The target is the polyhydroxyalkanoic acid system protein from Halieaceae.

Target sequence: MSDIRLSRTHSLSSEEREVVMSALVEYLVETLNATVKRSTDRVTFRGKGYGGHVTLDAGTVEGSVRLGGMMKPLKGVISREIGKVLDNYLGAP

Starting nanobody, numbered sequentially along the chain: QVQLQESGGGLVQAGGSLRLSCAASGRTSGILTYGWFRQAPGKEREFVAAVFSVASKTYNADSVKGRFTISRDNAKNTVSLQMNSLKPEDTAVYYCAAAHRITTRPEYYDYWGQGTQVTVSS

Modelled complex:
Amino acid sequence: MSDIRLSRTHSLSSEEREVVMSALVEYLVETLNATVKRSTDRVTFRGKGYGGHVTLDAGTVEGSVRLGGMMKPLKGVISREIGKVLDNYLGAP
Amino acid sequence: QVQLQESGGGLVQAGGSLRLSCAASGRTSGILTYGWFRQAPGKEREFVAAVFSVASKTYNADSVKGRFTISRDNAKNTVSLQMNSLKPEDTAVYYCAAAHRITTRPEYYDYWGQGTQVTVSS
Repeated sequence: MSDIRLSRTHSLSSEEREVVMSALVEYLVETLNATVKRSTDRVTFRGKGYGGHVTLDAGTVEGSVRLGGMMKPLKGVISREIGKVLDNYLGAP
Repeated sequence: QVQLQESGGGLVQAGGSLRLSCAASGRTSGILTYGWFRQAPGKEREFVAAVFSVASKTYNADSVKGRFTISRDNAKNTVSLQMNSLKPEDTAVYYCAAAHRITTRPEYYDYWGQGTQVTVSS
């Protein structure tokens, strides 16, 4: 059902996970101008032509994004950019 | 290779303020975290504060929240630690450090400065 799904493992501590999630929220709001809601280990976001969530557990990060019709042709580009952001936040695999 | 040089340490009375600076040079692209750590004699090195290149987020250890502020000047490639309301318990050698990942754990920091002494007298 989502257009883009990404999943990775990680070894972040509880404190490091909070830093990563806070940084993600700020990026979504300030850079992408998204509306964001955050719960315990999950960020849900919505912007023009897209929406989704990121879940950051003790051992995994999972992301899911739906794209509106105008954004669907950009799926490949958007997926690659999300991958780069994850690499930056989590360090190189 | 990245080199880090701390400055601004010294002697200050309790309740006073001090500003530490860290100049970063070399290949600083790819650094995601700059941090300050401190070590008092006979104690383990302790995390103090970090600034992350993504979204300019910062994080402070509980023992210094509300008193210390880390900041970064990208144009000058420096990281600063403003220390207010200093207590004798803040006496330590303060180290600037840099990492290629988002982290507060010292084992993941790749580069370290030589340290600068901060002494807080009562």

All structures and binding effects here come from computation rather than measurement.

Problem: The first candidate carries V54R in the nanobody's CDR2. The starting design has no reliable placement on the target, so V54 has no known partner. Does the mutation improve predicted binding?

Solution: No, predicted binding declines. The placement stays uncertain, leaving no contacts to explain why. The starting design is kept.

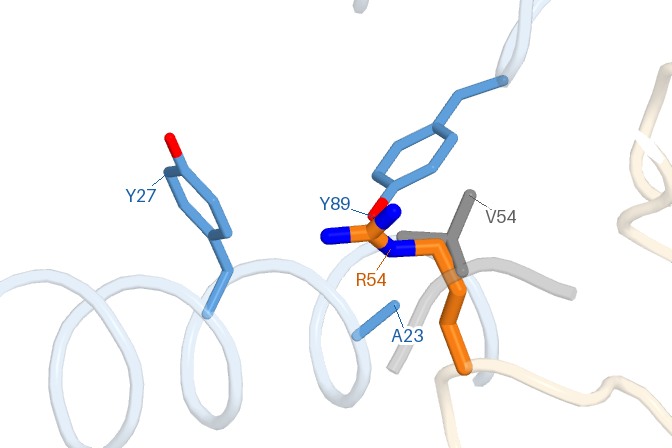
V54R near target A23, Y27 and Y89, with the old side chain gray, the new one orange and target residues blue. Only one of the repeated predictions is pictured each time, with dashes for its possible hydrogen bonds; the text follows the consensus of the predictions, so the two can differ.

Problem: V54T replaces the same valine with a polar residue of similar shape. Is the effect on predicted affinity positive, negative or null?

Solution: Negative, and the complex is still unresolved. Both replacements are more polar than valine, which may hint that this position prefers a nonpolar side chain.

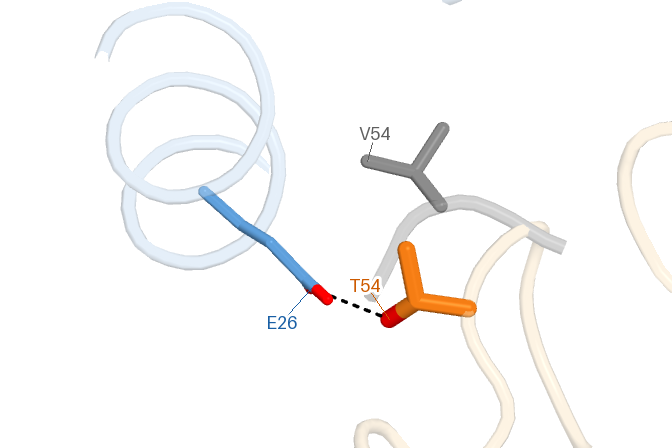
V54T near target E26, with the old binder laid onto the new pose.

Problem: F52V shrinks an aromatic CDR2 residue whose contacts are not established. Is modelled binding better afterward, or not?

Solution: Not better; it is worse. No dependable binding mode emerges, so any role for the lost ring is a guess at this stage.

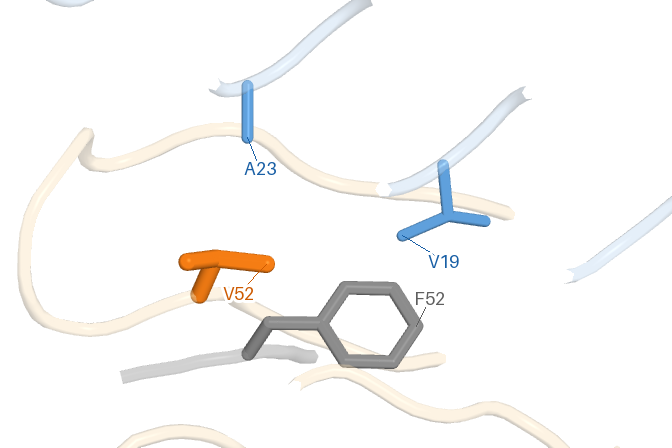
F52V with target V19 and A23.

Problem: Y59R puts a positive charge in place of a CDR2 tyrosine, also without a known partner. Might this candidate be expected to bind more poorly?

Solution: Yes, poorer binding is expected. The nanobody again fails to settle on the target, and the cause of the decline is unclear. The starting design remains the best design so far.

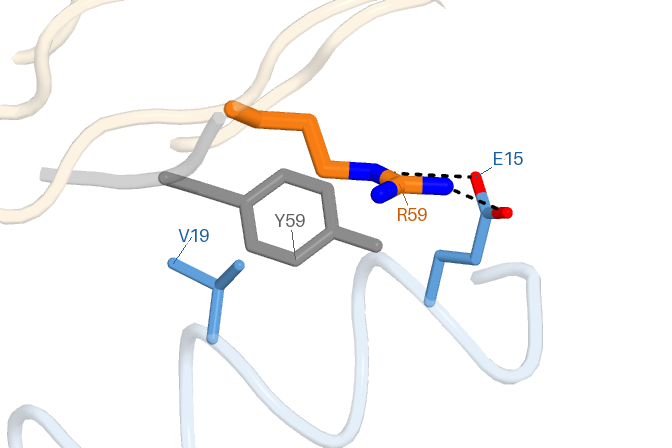
Y59R with target E15 and V19.

Problem: L32I exchanges a CDR1 leucine, which has no assigned contact, for its isomer. Is the predicted effect on affinity enhancing, neutral or detrimental?

Solution: Enhancing. A well-defined complex appears, with I32 resting against target N88. Isoleucine branches closer to the backbone than leucine does, which may help it fit there or steady the loop. L32I is carried forward.

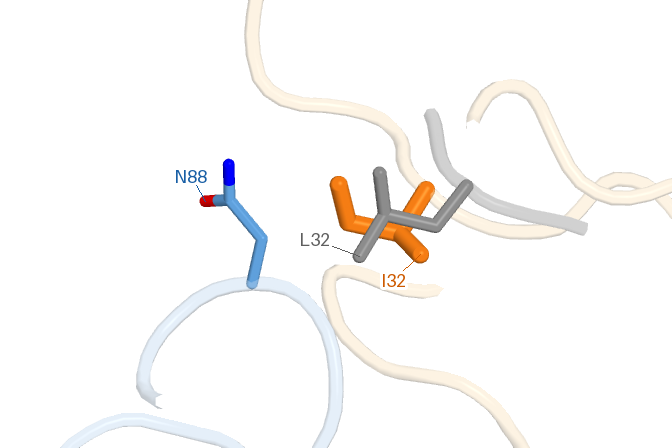
L32I beside target N88.

Problem: I102M alters CDR3. In the best design so far, I102 nestles against target V19, V20 and Y89, and its backbone forms a hydrogen bond with the backbone of Y89. Does methionine improve predicted binding?

Solution: No, predicted binding falls sharply, and the placement becomes unreliable. Methionine is also hydrophobic, but it is longer and more flexible. This patch probably needs the compact, branched shape of isoleucine, which stays.

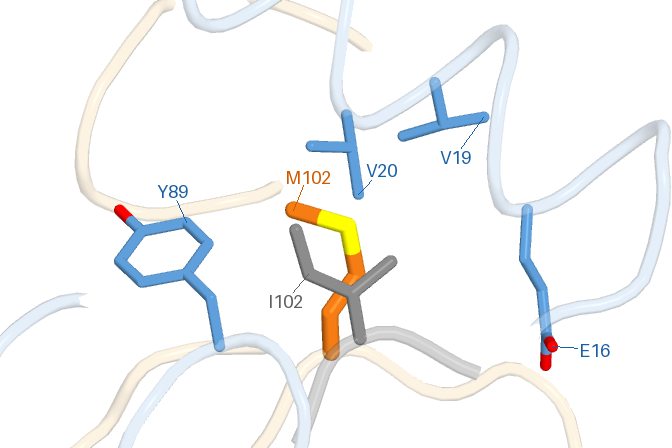
I102M among target E16, V19, V20 and Y89.

Problem: R101N replaces the neighboring CDR3 arginine, which forms a salt bridge with target E16 and leans on target L90. Is the effect on computed affinity positive, negative or null?

Solution: Strongly negative, with no trustworthy complex left. Asparagine is short and neutral, so it likely supplies neither the charge that pairs with E16 nor the reach to cover L90. R101 is retained.

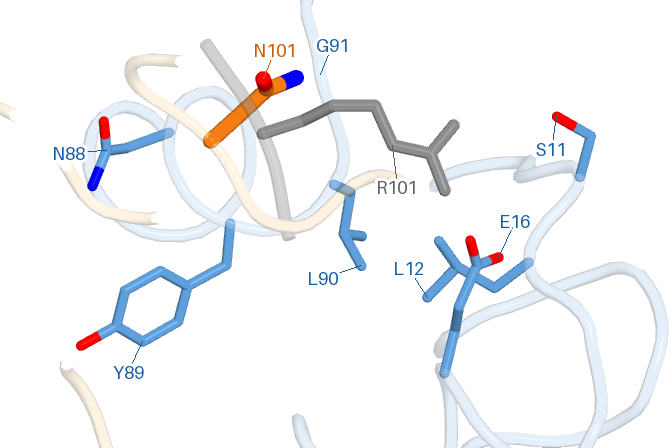
R101N with target S11, L12, E16, N88, Y89, L90 and G91.

Problem: Y108H puts a smaller ring in place of a CDR3 tyrosine that hydrogen-bonds to target S11. Is predicted binding better, or not?

Solution: Better, yes, although H108 makes no consistent contact in this candidate. Elsewhere, binder V54 meets target A23, and binder S56 hydrogen-bonds to target E26 through both backbone and side chain. Binder K57 and Y59 lose their contacts with target S22 and V19, respectively, and the R101 salt bridge disappears. The gain may come from a shift in how the whole nanobody sits. Y108H joins L32I.

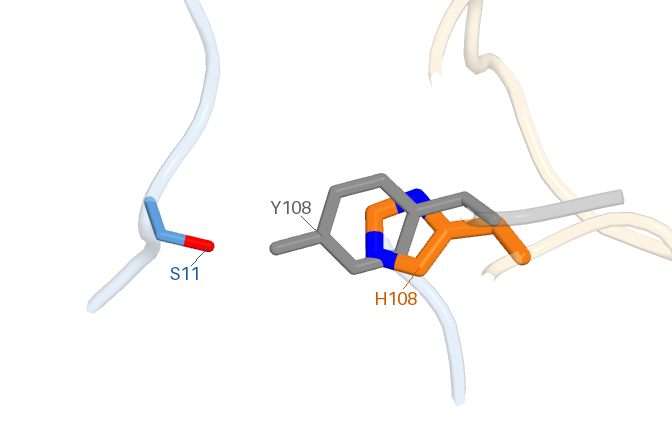
Y108H near target S11.

Problem: T103A trims a CDR3 threonine that only grazes target E16. Might this candidate be expected to bind more poorly?

Solution: No; it should bind better. A103 also just brushes E16, but its neighbors engage more closely. Binder R101 regains its salt bridge with E16 and hydrogen-bonds to target S11, while binder T104 settles against E16. In exchange, R101 gives up a hydrogen bond to the target's L90 backbone, and binder V54 and K57 leave target A23 and E18, respectively. Alanine may let the loop adopt a better-fitting shape. T103A is kept.

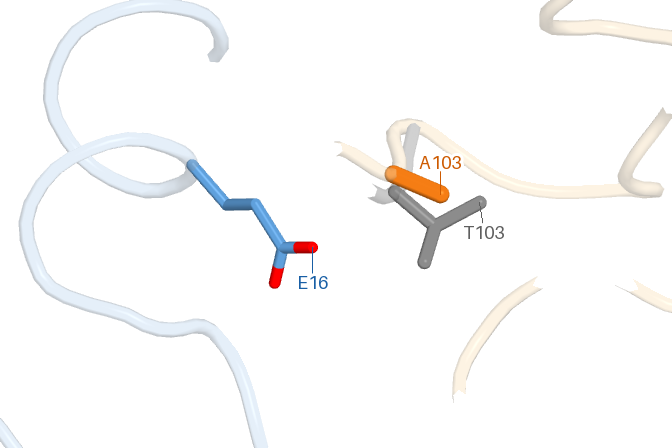
T103A beside target E16.

Problem: Y59F removes the hydroxyl from the CDR2 tyrosine, which now lies against target E15 and V19. Is the modelled effect on affinity enhancing, neutral or detrimental?

Solution: Detrimental. F59 keeps the contact with E15 but loses V19, and binder R101 loses its hydrogen bond to target S11. The hydroxyl has no identified bond to the target, so its role may be to orient the ring. With arginine also faring worse earlier, tyrosine stays.

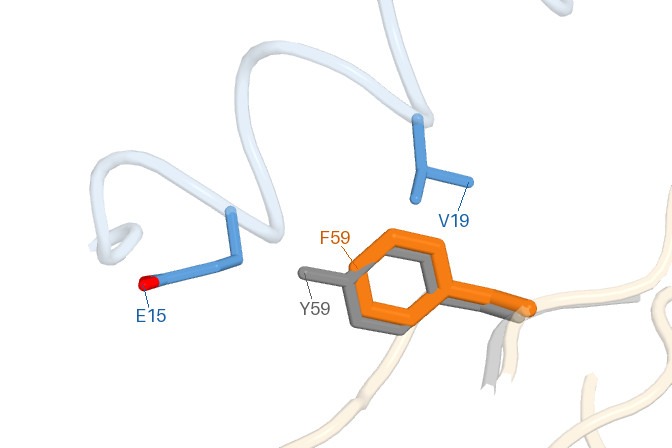
Y59F with target E15 and V19.

Problem: I32Y introduces a large aromatic side chain in CDR1, where isoleucine touches target N88. Compared with the best design so far, does predicted binding improve?

Solution: No, it drops steeply, and the model can no longer place the nanobody with confidence. The ring may be too bulky, though the earlier advantage of isoleucine over leucine suggests that shape matters as well as size.

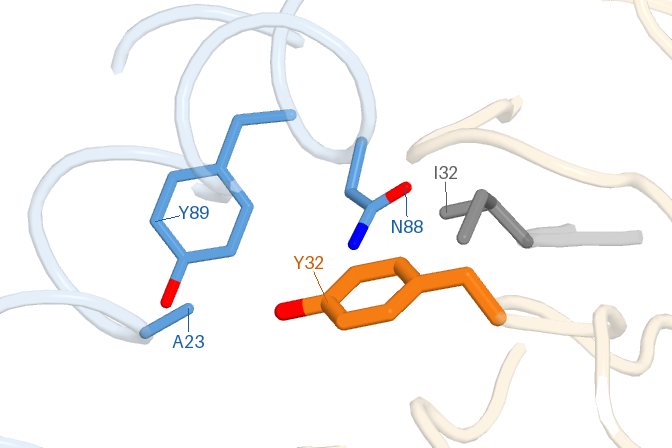
I32Y with target A23, N88 and Y89.

Problem: I32L restores the original leucine at that contact with target N88, now alongside H108 and A103. Is the effect on predicted affinity positive, negative or null?

Solution: Negative, by a wide margin. The binding mode becomes uncertain, as it is in the starting design. The two CDR3 mutations apparently cannot make up for the branching of I32, which is retained.

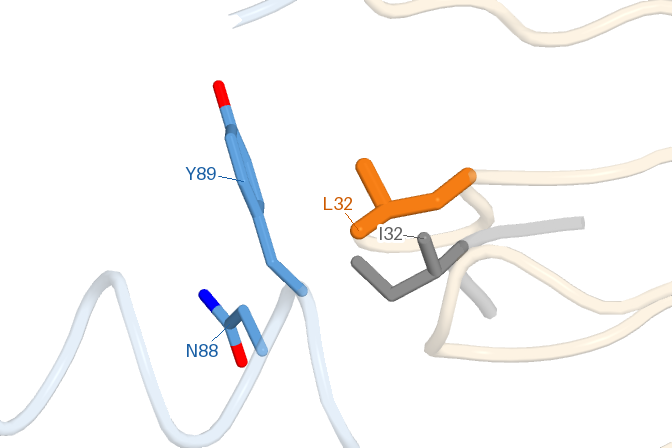
I32L with target N88 and Y89.

Problem: F52D puts an acidic residue in place of the CDR2 phenylalanine, which now covers target V19. Is computed binding better, or not?

Solution: Not better; it is far worse, and the complex loses its definition. Aspartate would bring a charge up against a nonpolar side chain. Since valine also fares worse here, the position probably needs a broad hydrophobic surface such as the ring of F52.

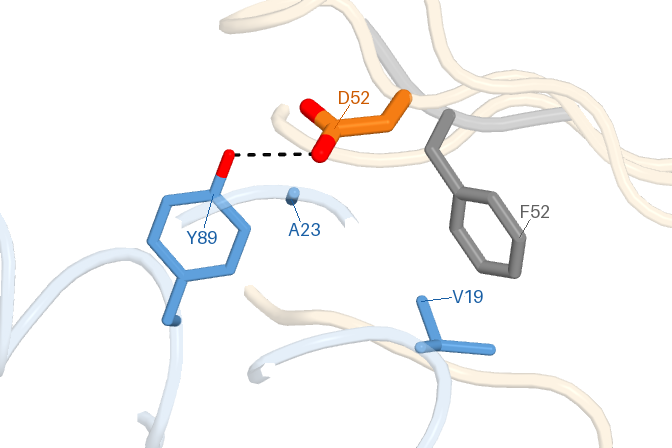
F52D with target V19, A23 and Y89.

Problem: A103S adds a hydroxyl to the CDR3 alanine at the fringe of target E16. Might this candidate be expected to bind more poorly?

Solution: Yes, much poorer binding is expected, with no dependable placement. Serine and threonine both carry a hydroxyl and both trail alanine, so a polar group may disturb the loop here. The faint contact with E16 does not explain so large a loss. A103 stays.

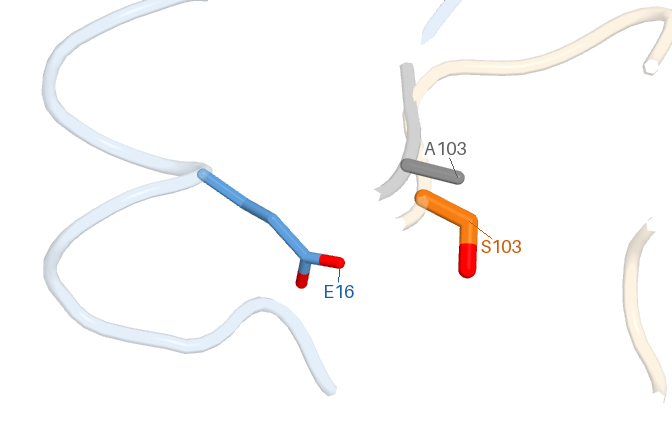
A103S beside target E16.

Problem: I102W greatly enlarges the CDR3 residue that sits against target V19, V20 and Y89 and shares a backbone hydrogen bond with Y89. Is the predicted effect on affinity enhancing, neutral or detrimental?

Solution: Highly detrimental. As with methionine, the nanobody no longer finds a clear position. Both replacements extend farther than isoleucine, which suggests a snug site where extra length disrupts the packing and perhaps the backbone bond too.

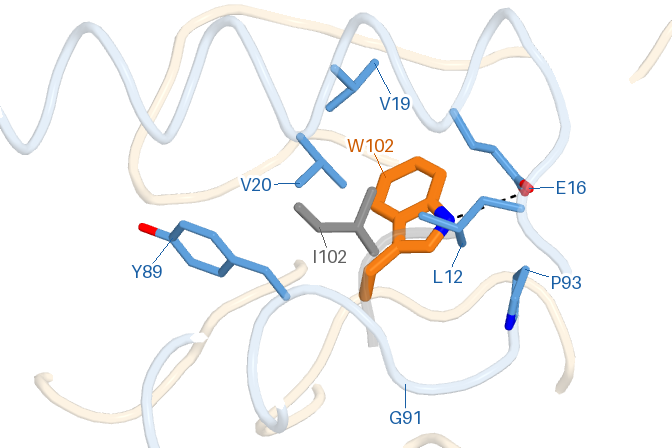
I102W among target L12, E16, V19, V20, Y89, G91 and P93.

Problem: R105T shortens a CDR3 arginine that touches target S13 and hydrogen-bonds through its backbone to target E16. Does this mutation improve predicted binding?

Solution: Yes, predicted binding improves. T105 gives up the contact with S13, but keeps the backbone bond to E16 and adds another through its side chain. A short hydroxyl-bearing residue probably lets both bonds reach the carboxylate together, whereas the arginine makes no salt bridge despite its charge. R105T is carried forward.

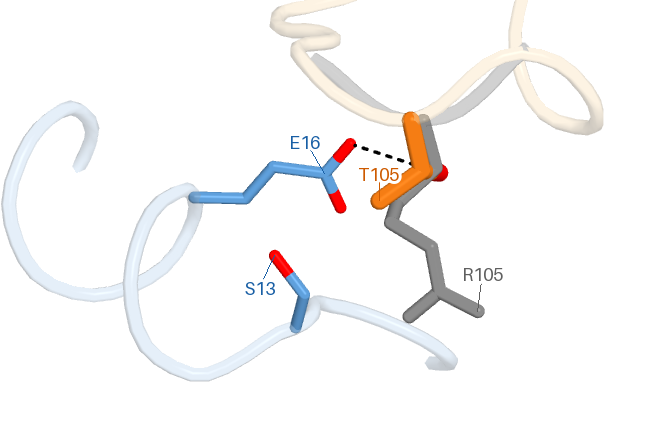
R105T with target S13 and E16.

Problem: I32L is tried with T105 in place, again replacing the CDR1 isoleucine that rests on target N88. Is the effect on modelled affinity positive, negative or null?

Solution: Strongly negative. This time the complex stays well defined, with L32 touching target N88 and Y89, and binder K57 meeting target S22. However, binder S56 loses its backbone and side-chain hydrogen bonds to target E26. Leucine may seat the nanobody differently, at the expense of that CDR2 anchor. Touching more of the target locally need not help the interface as a whole, and I32 stays.

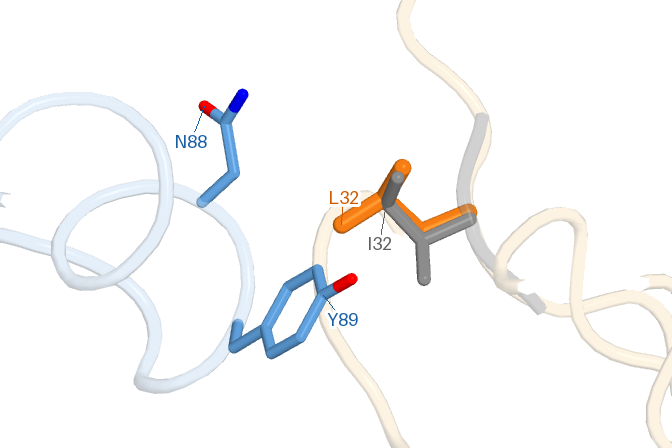
I32L with target N88 and Y89.

The best design overall combines L32I, T103A, R105T and Y108H. It has a confidently modelled interface and is predicted to bind far better than the starting design.

Final sequence: QVQLQESGGGLVQAGGSLRLSCAASGRTSGIITYGWFRQAPGKEREFVAAVFSVASKTYNADSVKGRFTISRDNAKNTVSLQMNSLKPEDTAVYYCAAAHRIATTPEHYDYWGQGTQVTVSS

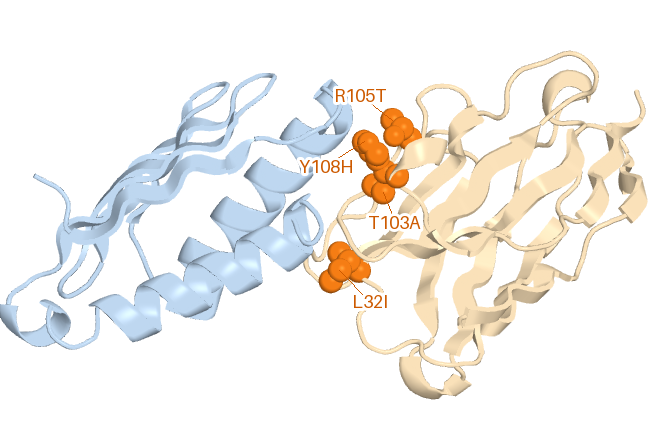
The final complex, with the target pale blue, the binder pale orange and the side chains that differ from the start as orange spheres.

The predictions favor a binder that covers the target's helical patch around V19, V20, A23 and Y89 with closely fitting nonpolar side chains. Binder I102 is central, meeting V19, V20 and Y89 while pairing with the Y89 backbone. Binder F52 and Y59 lay aromatic rings against V19, V54 meets Y89, and A55 meets A23. Beside this patch, target N88 is best served by isoleucine at binder position 32.

The main polar anchor is target E16. In the final model it forms a salt bridge with binder R101 and accepts hydrogen bonds from the T104 backbone, the T105 backbone and side chain, and H108. R101 and H108 both also hydrogen-bond to target S11, and R101 lies along target L90 and G91. This region therefore appears to want a long, positive side chain at 101, supported by compact hydrogen-bond donors at 105 and 108 and a small nonpolar residue at 103. Binder S56 provides another anchor at target E26, though no mutation tests it directly.

The predictions argue against longer or bulkier residues at binder position 102, leucine or tyrosine at 32, and a hydroxyl at 103. They also disfavor giving up the arginine at 101, the ring at 52 or the tyrosine at 59 and, on weaker evidence, placing a polar residue at 54.